# A minibinder at the helix and strand edge of a Trypanosoma Roadblock/LAMTOR2 protein

A phenylalanine stood just past the end of a strand on the target, a Roadblock/LAMTOR2 domain-containing protein from Trypanosoma, and both a helix and a strand of the starting 68-residue minibinder gathered around it. Nothing here was tested at the bench: the structures and all changes in binding were computed predictions.

Target sequence: MSRKAGETAMLEAAVVNECLHGAVGSGILAALLLDEEGVLLSSASSSEEYSYSRERTMIIAAIGNVWRASAQNDLAKSKITNELEPEALEQVLIDFGSKKLCAMSVGGKAILCLVGYQVEMGLLKLKTAAVQRRLDVHLRPALVAYK

Starting binder: MTEKERRREERRRSLKALLKAAAIKLLYLLGPDDEDRAKAWLTLPPPDDPEEPEDREIEVDIPEPEEQ

This is the structural model for those sequences.
Amino acid sequence: MSRKAGETAMLEAAVVNECLHGAVGSGILAALLLDEEGVLLSSASSSEEYSYSRERTMIIAAIGNVWRASAQNDLAKSKITNELEPEALEQVLIDFGSKKLCAMSVGGKAILCLVGYQVEMGLLKLKTAAVQRRLDVHLRPALVAYK
Amino acid sequence: MTEKERRREERRRSLKALLKAAAIKLLYLLGPDDEDRAKAWLTLPPPDDPEEPEDREIEVDIPEPEEQ
């Protein structure tokens, strides 16, 4: 609970943003990172217009809702049974045809979402997983605070 | 079927409904391209127990198929 954590968070924000920007392009309209409550932590978009688009805003809200509601479900289960199998979401894929979404949990606390346009679902999933791994590796001081 | 398995299925059903509602809302706002349809999948982490039945993926069709 110290300034050390605050300084690390500032450095991580720049590294996170660079990782997201690296993913945008070639059919990836946006790369979004949300916290577990669905609040946008960092983002990169293919254009400034997309950054303020209604589409992007609705995607953020929807993905956040899914994750937030799933977490509340786990809490209700824990209170009732005292027996816990957390059903945390690992991944969500949505295929609308030409547009596709891929969201993945990062470090169990954040949500990474890539928005694809005219890309195959398999490729979108691979790109999302690659960004997920980079976030894990490059953000090790904050995400992997252990031995 | 045990009480534990029944509760797990209820939670999976709840997650499926959540994803379906979210996908329907997005489908309406984004507009369908091909078949006026969307497909969605949820993936849960693997269980720590080696029990197995790896029903880690939940598939949702939007809208539901007419037959079957």
């Amino acid at each position: 609970m110290s300034r050390k954590a605050g300084e690390t968070a500032m450095l991580e924000a720049a590294v996170v943003n660079e990782c997201l920007h690296g993913a945008v392009g070639s059919g990836i309209l946006a790369a979004l990172l949300l916290d577990e409550e669905g609040v946008l932590l960092s983002s990169a978009s293919s254009s400034e217009e997309y950054s303020y688009s209604r589409e992007r805003t609705m995607i953020i809200a929807a993905i956040g809702n899914v994750w937030r509601a799933s977490a509340q479900n786990d809490l209700a289960k824990s209170k009732i049974t005292n027996e816990l199998e957390p059903e945390a979401l690992e991944q969500v894929l949505i295929d609308f045809g030409s547009k596709k979404l891929c969201a993945m949990s990062v470090g169990g606390k954040a949500i990474l979402c890539l928005v694809g346009y005219q890309v195959e679902m398999g490729l979108l999933k691979l790109k999302t997983a690659a960004v997920q791994r980079r976030l894990d590796v490059h953000l090790r001081p904050a995400l992997v605070a252990y031995k | 079927m045990t009480e534990k398995e029944r509760r797990r299925e209820e939670r999976r059903r709840s997650l499926k409904a959540l994803l379906k509602a979210a996908a329907i809302k997005l489908l309406y706002l984004l507009g369908p391209d091909d078949e006026d349809r969307a497909k969605a999948w949820l993936t849960l982490p693997p269980p720590d127990d080696p029990e197995e039945p790896e029903d880690r993926e939940i598939e949702v069709d939007i809208p539901e198929p007419e037959e079957q």

That phenylalanine, target F96, touched binder L26, L27, L30 and A38. The binder's first helix lay along the target helix bearing M58, A62 and A69, while its first strand paired with the target strand from E90 to D95. Each mutant was made from the best binder so far, the incumbent, and compared with it.

## The loop after the strand and the ends of the helix

L44V shortened a binder loop leucine that had rested against target E87 and L89. The mutant ranked higher and became the incumbent. V44 kept only E87, but the binder helix gained contacts: R11 with target P86, L18 with target S70, and a salt bridge from R12 to target E87. The smaller side chain may have let the helix settle closer.

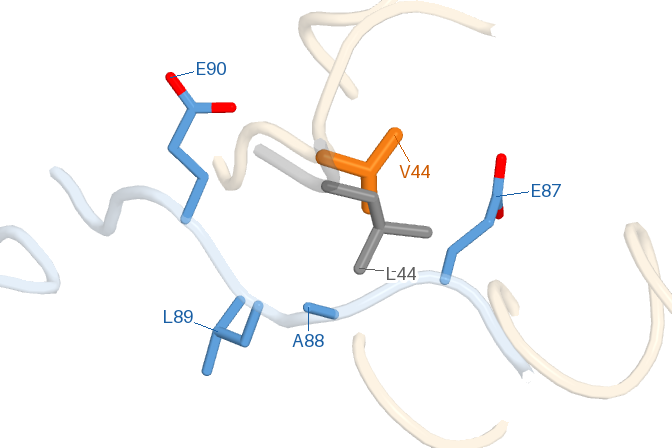
L44V is shown with the old side chain in gray, the new one in orange and target E87, A88, L89 and E90 in blue. Dashes in these pictures mark polar contacts in a single prediction; the description keeps to bonds found in a majority of the models.

L30M/P47L/D48E changed a helix leucine lying among target E55, I59, F96 and L101, plus two loop residues with no lasting target contact. It was predicted to weaken binding. M30 kept those neighbors and added target K99, the loop pair stayed unengaged, and binder R11 lost target P86. Methionine's flexibility may have carried a cost, though no single mutation could be blamed.

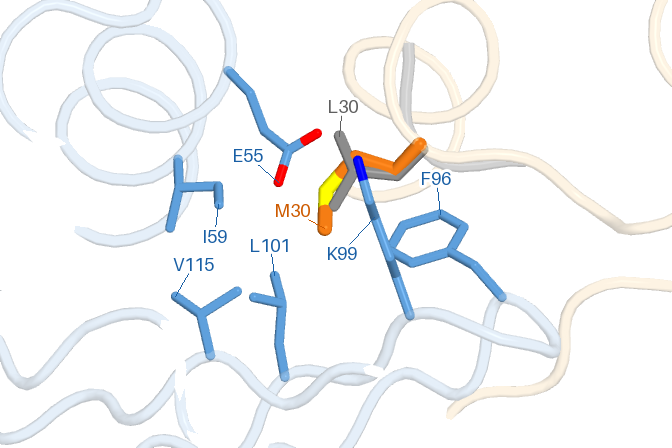
L30M is shown among target E55, I59, F96, K99 and L101.

In L29I/A40W/R56Q, the original helix leucine had touched target M58, the strand alanine had touched target I94, and the loop arginine had paired with target E90. This mutant ranked far lower and could not be placed reliably on the target. Tryptophan may have been too bulky for the alanine's space, although the other mutations could also have contributed.

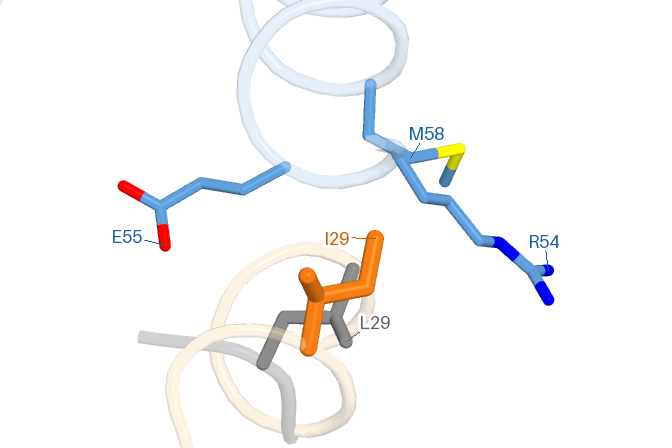
L29I is shown beside target R54, E55 and M58.

R8Y put an aromatic ring early in the helix, where arginine had leaned on target E87. The result was a much poorer predicted binder. Y8 found no lasting partner, and the salt bridges from binder E10 to target K77 and binder R12 to target E87 disappeared. A long, positive side chain probably suited the acidic E87 better and helped organize the charges around it.

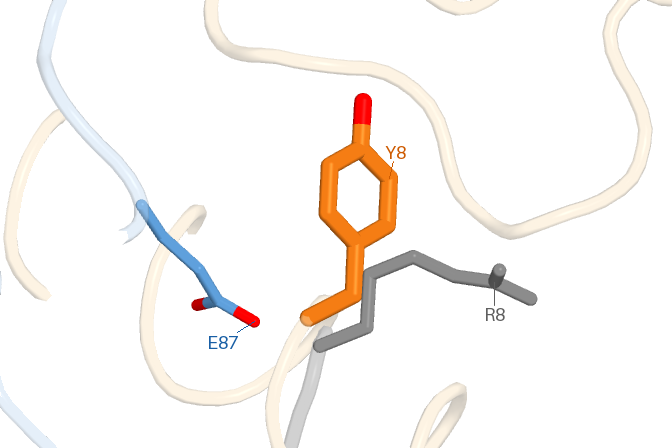
R8Y is shown with target E87.

S14R lengthened a helix serine that had hydrogen-bonded to target N73. Predicted binding was essentially unchanged, and the incumbent stayed. R14 lay against N73 and donated a hydrogen bond to the backbone of target A69, apparently exchanging one polar interaction for another of similar worth.

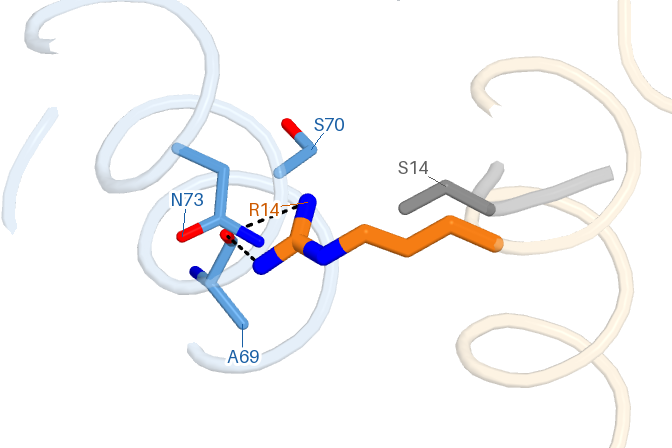
S14R is shown near target A69, S70 and N73.

## The paired strand and the helix beside it

W41H/L42Y/P46H altered the binder strand and the loop after it. W41 had made a backbone hydrogen bond with target L93 and covered L93 and D95; L42 had touched target L89, and P46 had grazed target E90. The mutations were predicted to destabilize the complex greatly. H41 retained its L93 interactions but lost D95, Y42 still met L89, and H46 had no steady partner. The salt bridges of binder E10 and R12 also vanished. Since backbone pairing survived, the side chains probably mattered in their own right, though their effects could not be separated.

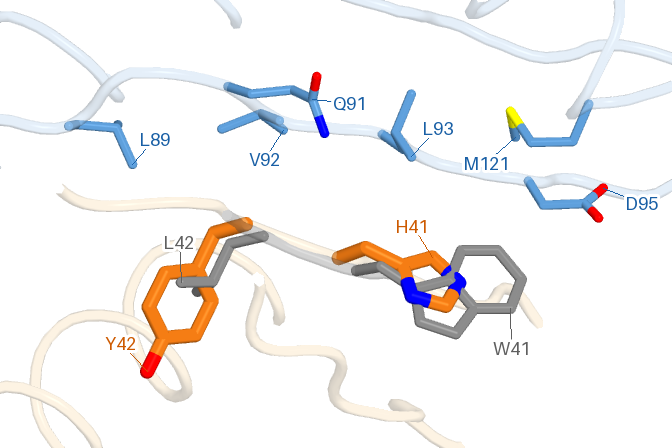
W41H and L42Y are shown along target L89, Q91, L93 and D95.

E10N/R11Y/E57D replaced three charged residues. Binder E10 had paired with target K77. R11 had formed a salt bridge with target D74, hydrogen-bonded to the backbone at target S70 and E87, and touched target P86. E57, on the second strand, had only brushed target L93 and K125. The mutant ranked much lower. N10 and D57 held no steady contacts, while Y11 met target N73 and E87 and bonded to the backbone of E87 and L89. These contacts may have been poor compensation for the lost charge pairs.

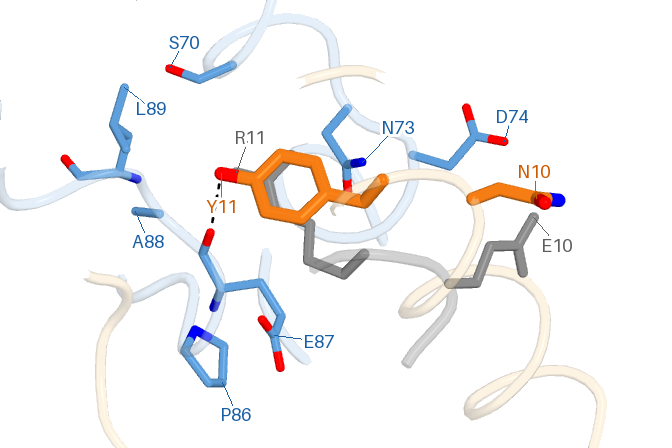
R11Y and E10N are shown with target S70, N73, D74, P86, E87 and L89.

L18V trimmed a mid-helix leucine that had spanned target A69 and S70. It was predicted to impair binding. V18 reached only A69, and target K77 lost its pairing with binder E10 and sat near the like-charged binder R11. Valine's shorter reach and lower preference for helices were both plausible causes.

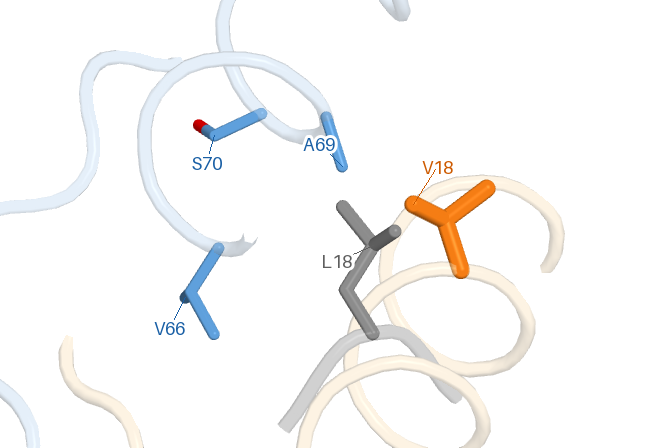
L18V is shown facing target V66, A69 and S70.

## The outer loop, second strand and hydrophobic center

R56V removed the loop arginine that had formed a salt bridge with target E90. The mutant was a poorer predicted binder. V56 made no lasting contact, and binder D55 now lay close to E90. The arginine had probably both attracted that glutamate and offset the binder's nearby negative charge.

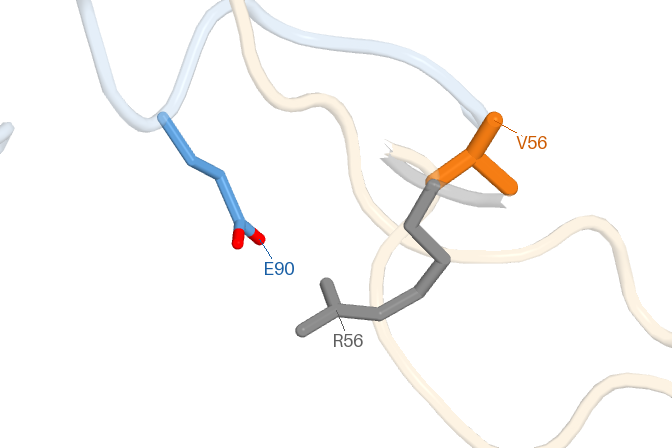
R56V is shown with target E90.

E57F placed a ring where glutamate had just reached target L93 and K125. The ranking hardly moved, so the mutation was not kept. F57 settled against both residues, while binder R11 lost target P86. Extra nonpolar contact at this margin seemed to offer little net benefit.

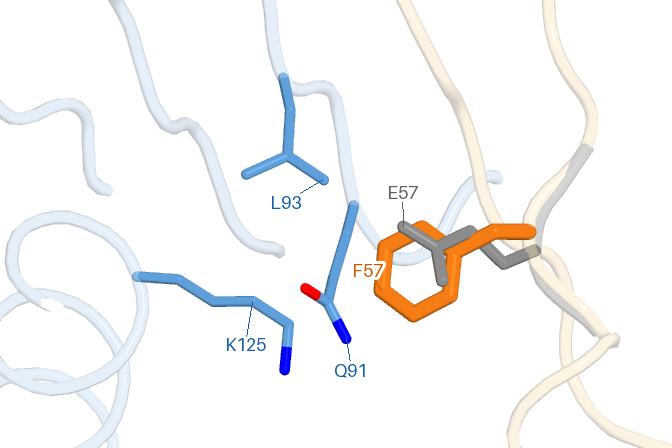
E57F is shown beside target Q91, L93 and K125.

R8A/A40L/L42R changed binder residues that had touched target E87, I94 and L89, respectively. Predicted binding weakened sharply, and no dependable bound arrangement emerged. There were thus no new contacts to interpret, but crowding at position 40, a charge beside a target leucine and the loss of R8 were all possible causes.

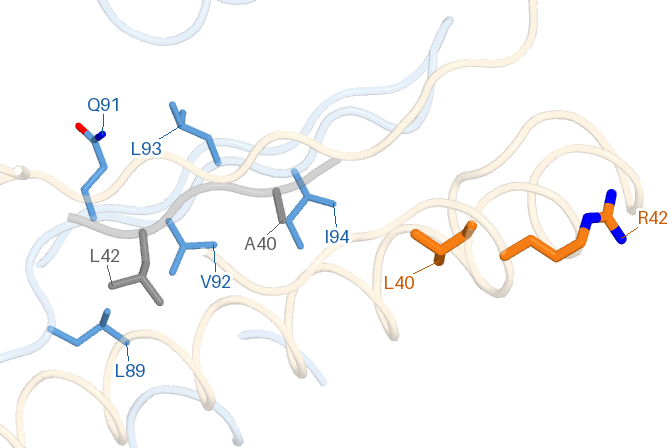
A40L and L42R are shown near target L89, V92 and I94, with the mutant laid onto the earlier design's pose.

L26V shortened a helix leucine nestled among target M58, I59, A62 and F96. This mutation alone ranked far below the incumbent. V26 kept I59 and F96 but no longer reached M58 or A62; binder L30 also lost I59, and binder R11 lost its salt bridge with target D74. Leucine apparently filled this hydrophobic hollow in a way that helped seat the whole helix.

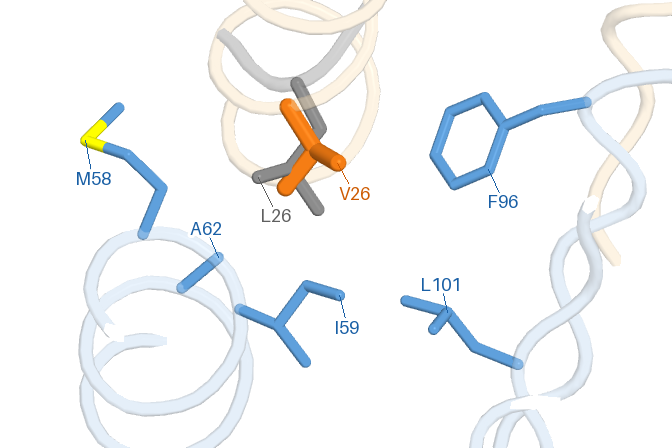
L26V is shown among target M58, I59, A62, F96 and L101.

P53V exchanged a loop proline that had no persistent contact with the target. It left predicted binding about the same and was not carried forward. V53 was equally unengaged, suggesting that the interface depended little on proline's rigidity here.

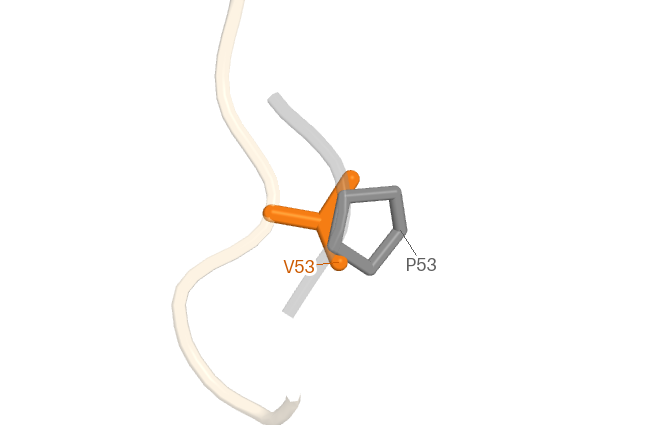
P53V is shown with no target residue near enough to draw.

R7K/L26F/W41F kept each side chain's broad character. Binder R7 had touched target T81 and paired with target E83, L26 had occupied the hollow beside target F96, and W41 had covered target L93 and D95. The combination was predicted to impair binding severely, and its position on the target was uncertain. Phenylalanine might have overfilled the space that valine underfilled at position 26, but the accompanying mutations left that unproven.

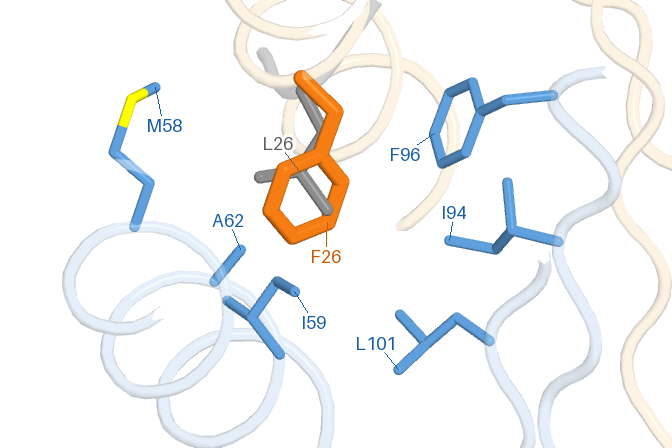
L26F is shown with target M58, I59, A62, I94 and F96.

## The loops flanking the strand and the neighboring helix

In R37I/K39N/V44N, binder R37 had skimmed target D95, K39 had shared a backbone hydrogen bond with D95, and V44 had touched target E87. The mutant ranked far lower, with no trustworthy placement from which to explain the loss. One possibility was that asparagine, a poor strand former, loosened the pairing at both ends of the strand.

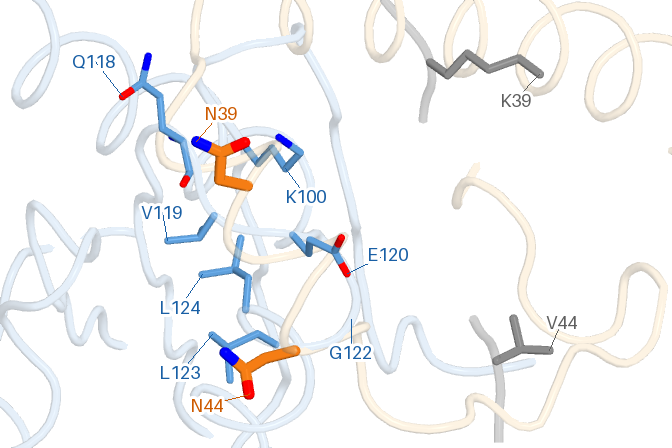
V44N and K39N are shown with the mutant laid onto the earlier design's pose, alongside target residues including K100, Q118, E120 and L123.

L19M/P32E/K39T changed a helix leucine touching target V92 and I94, a loop proline at the fringe of target F96, and the strand lysine backbone-paired with target D95. It was predicted to strengthen binding and became the incumbent. M19 and T39 preserved the old contacts, while E32 hydrogen-bonded to target S98 and Y117. Binder L15, L18 and E35 gained contacts with target S70, V66 and G97, respectively, although binder R7, E10 and R11 gave up some of theirs. The new hydrogen bonds and threonine's preference for strands may both have helped, but no mutation was tested alone.

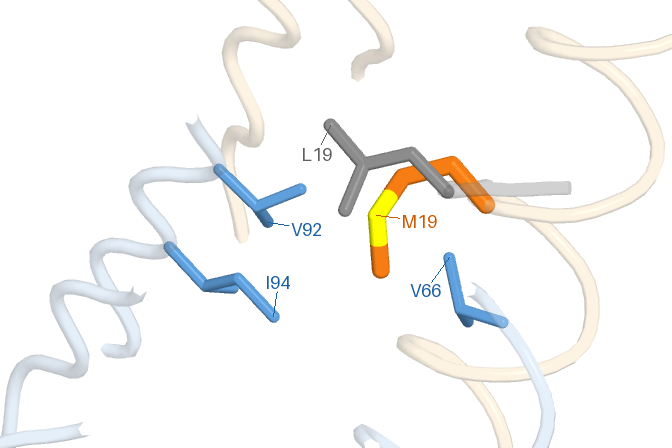
L19M is shown beside target V66, V92 and I94.

L30M/P45I/P47L was made on this new background. Binder L30 had sat among target E55, I59, F96, K99 and L101, P45 had touched target A88 and E90, and P47 had lacked a steady partner. The mutant was a far poorer predicted binder. M30 kept the same neighbors, I45 made a backbone hydrogen bond with target A88, and L47 made one with target P86 while lying along P86 to A88. However, binder E32 lost its bonds to target S98 and Y117, and binder E35 left target G97. Those losses, or the flexibility from removing two prolines, may have outweighed the gains. L30M and P47L had also appeared together in an earlier, lower-ranked mutant, so their effects remained entangled.

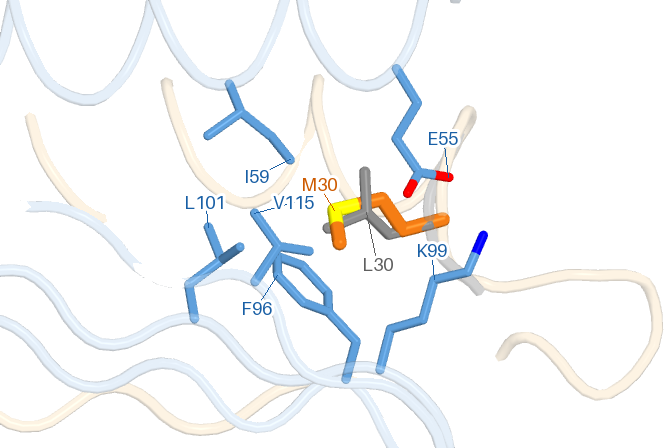
L30M is shown amid target E55, I59, F96, K99, L101 and V115.

## The interface as a whole

The best design was L19M/P32E/K39T/L44V, which ranked far higher than the start and had a confidently predicted interface.

Final binder: MTEKERRREERRRSLKALMKAAAIKLLYLLGEDDEDRATAWLTVPPPDDPEEPEDREIEVDIPEPEEQ

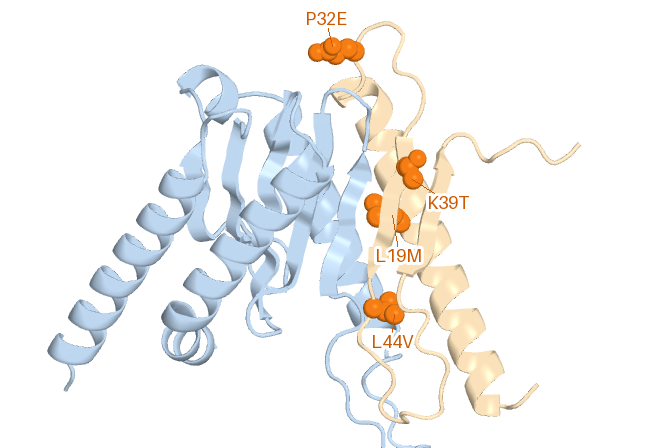
The final complex is shown with the target in pale blue, the binder in pale orange and side chains that differ from the start as orange spheres.

The predictions favored a hydrophobic helix face beside a strand paired with target E90 to D95. Leucine was preferred to valine at binder position 18 and especially at 26, next to target F96. Binder L15, M19, L27, L29 and L30 completed that face. On the strand, the favored pattern was a small A40, a broad aromatic W41 and a nonpolar L42, although the evidence came only from combined mutations. Just beyond it, valine was preferred to leucine at position 44.

Around this core, the predictions favored arginine at binder position 8, near target E87, and at 56, opposite target E90. Glutamate at 32, reaching target S98 and Y117, was favored together with M19 and T39, while the substitutions at 14, 53 and 57 made little difference. The changes to avoid were shortening L18 or L26 and giving up R8 or R56, and, less certainly, enlarging A40, removing the charges at 10 and 11, or replacing the prolines just after the strand.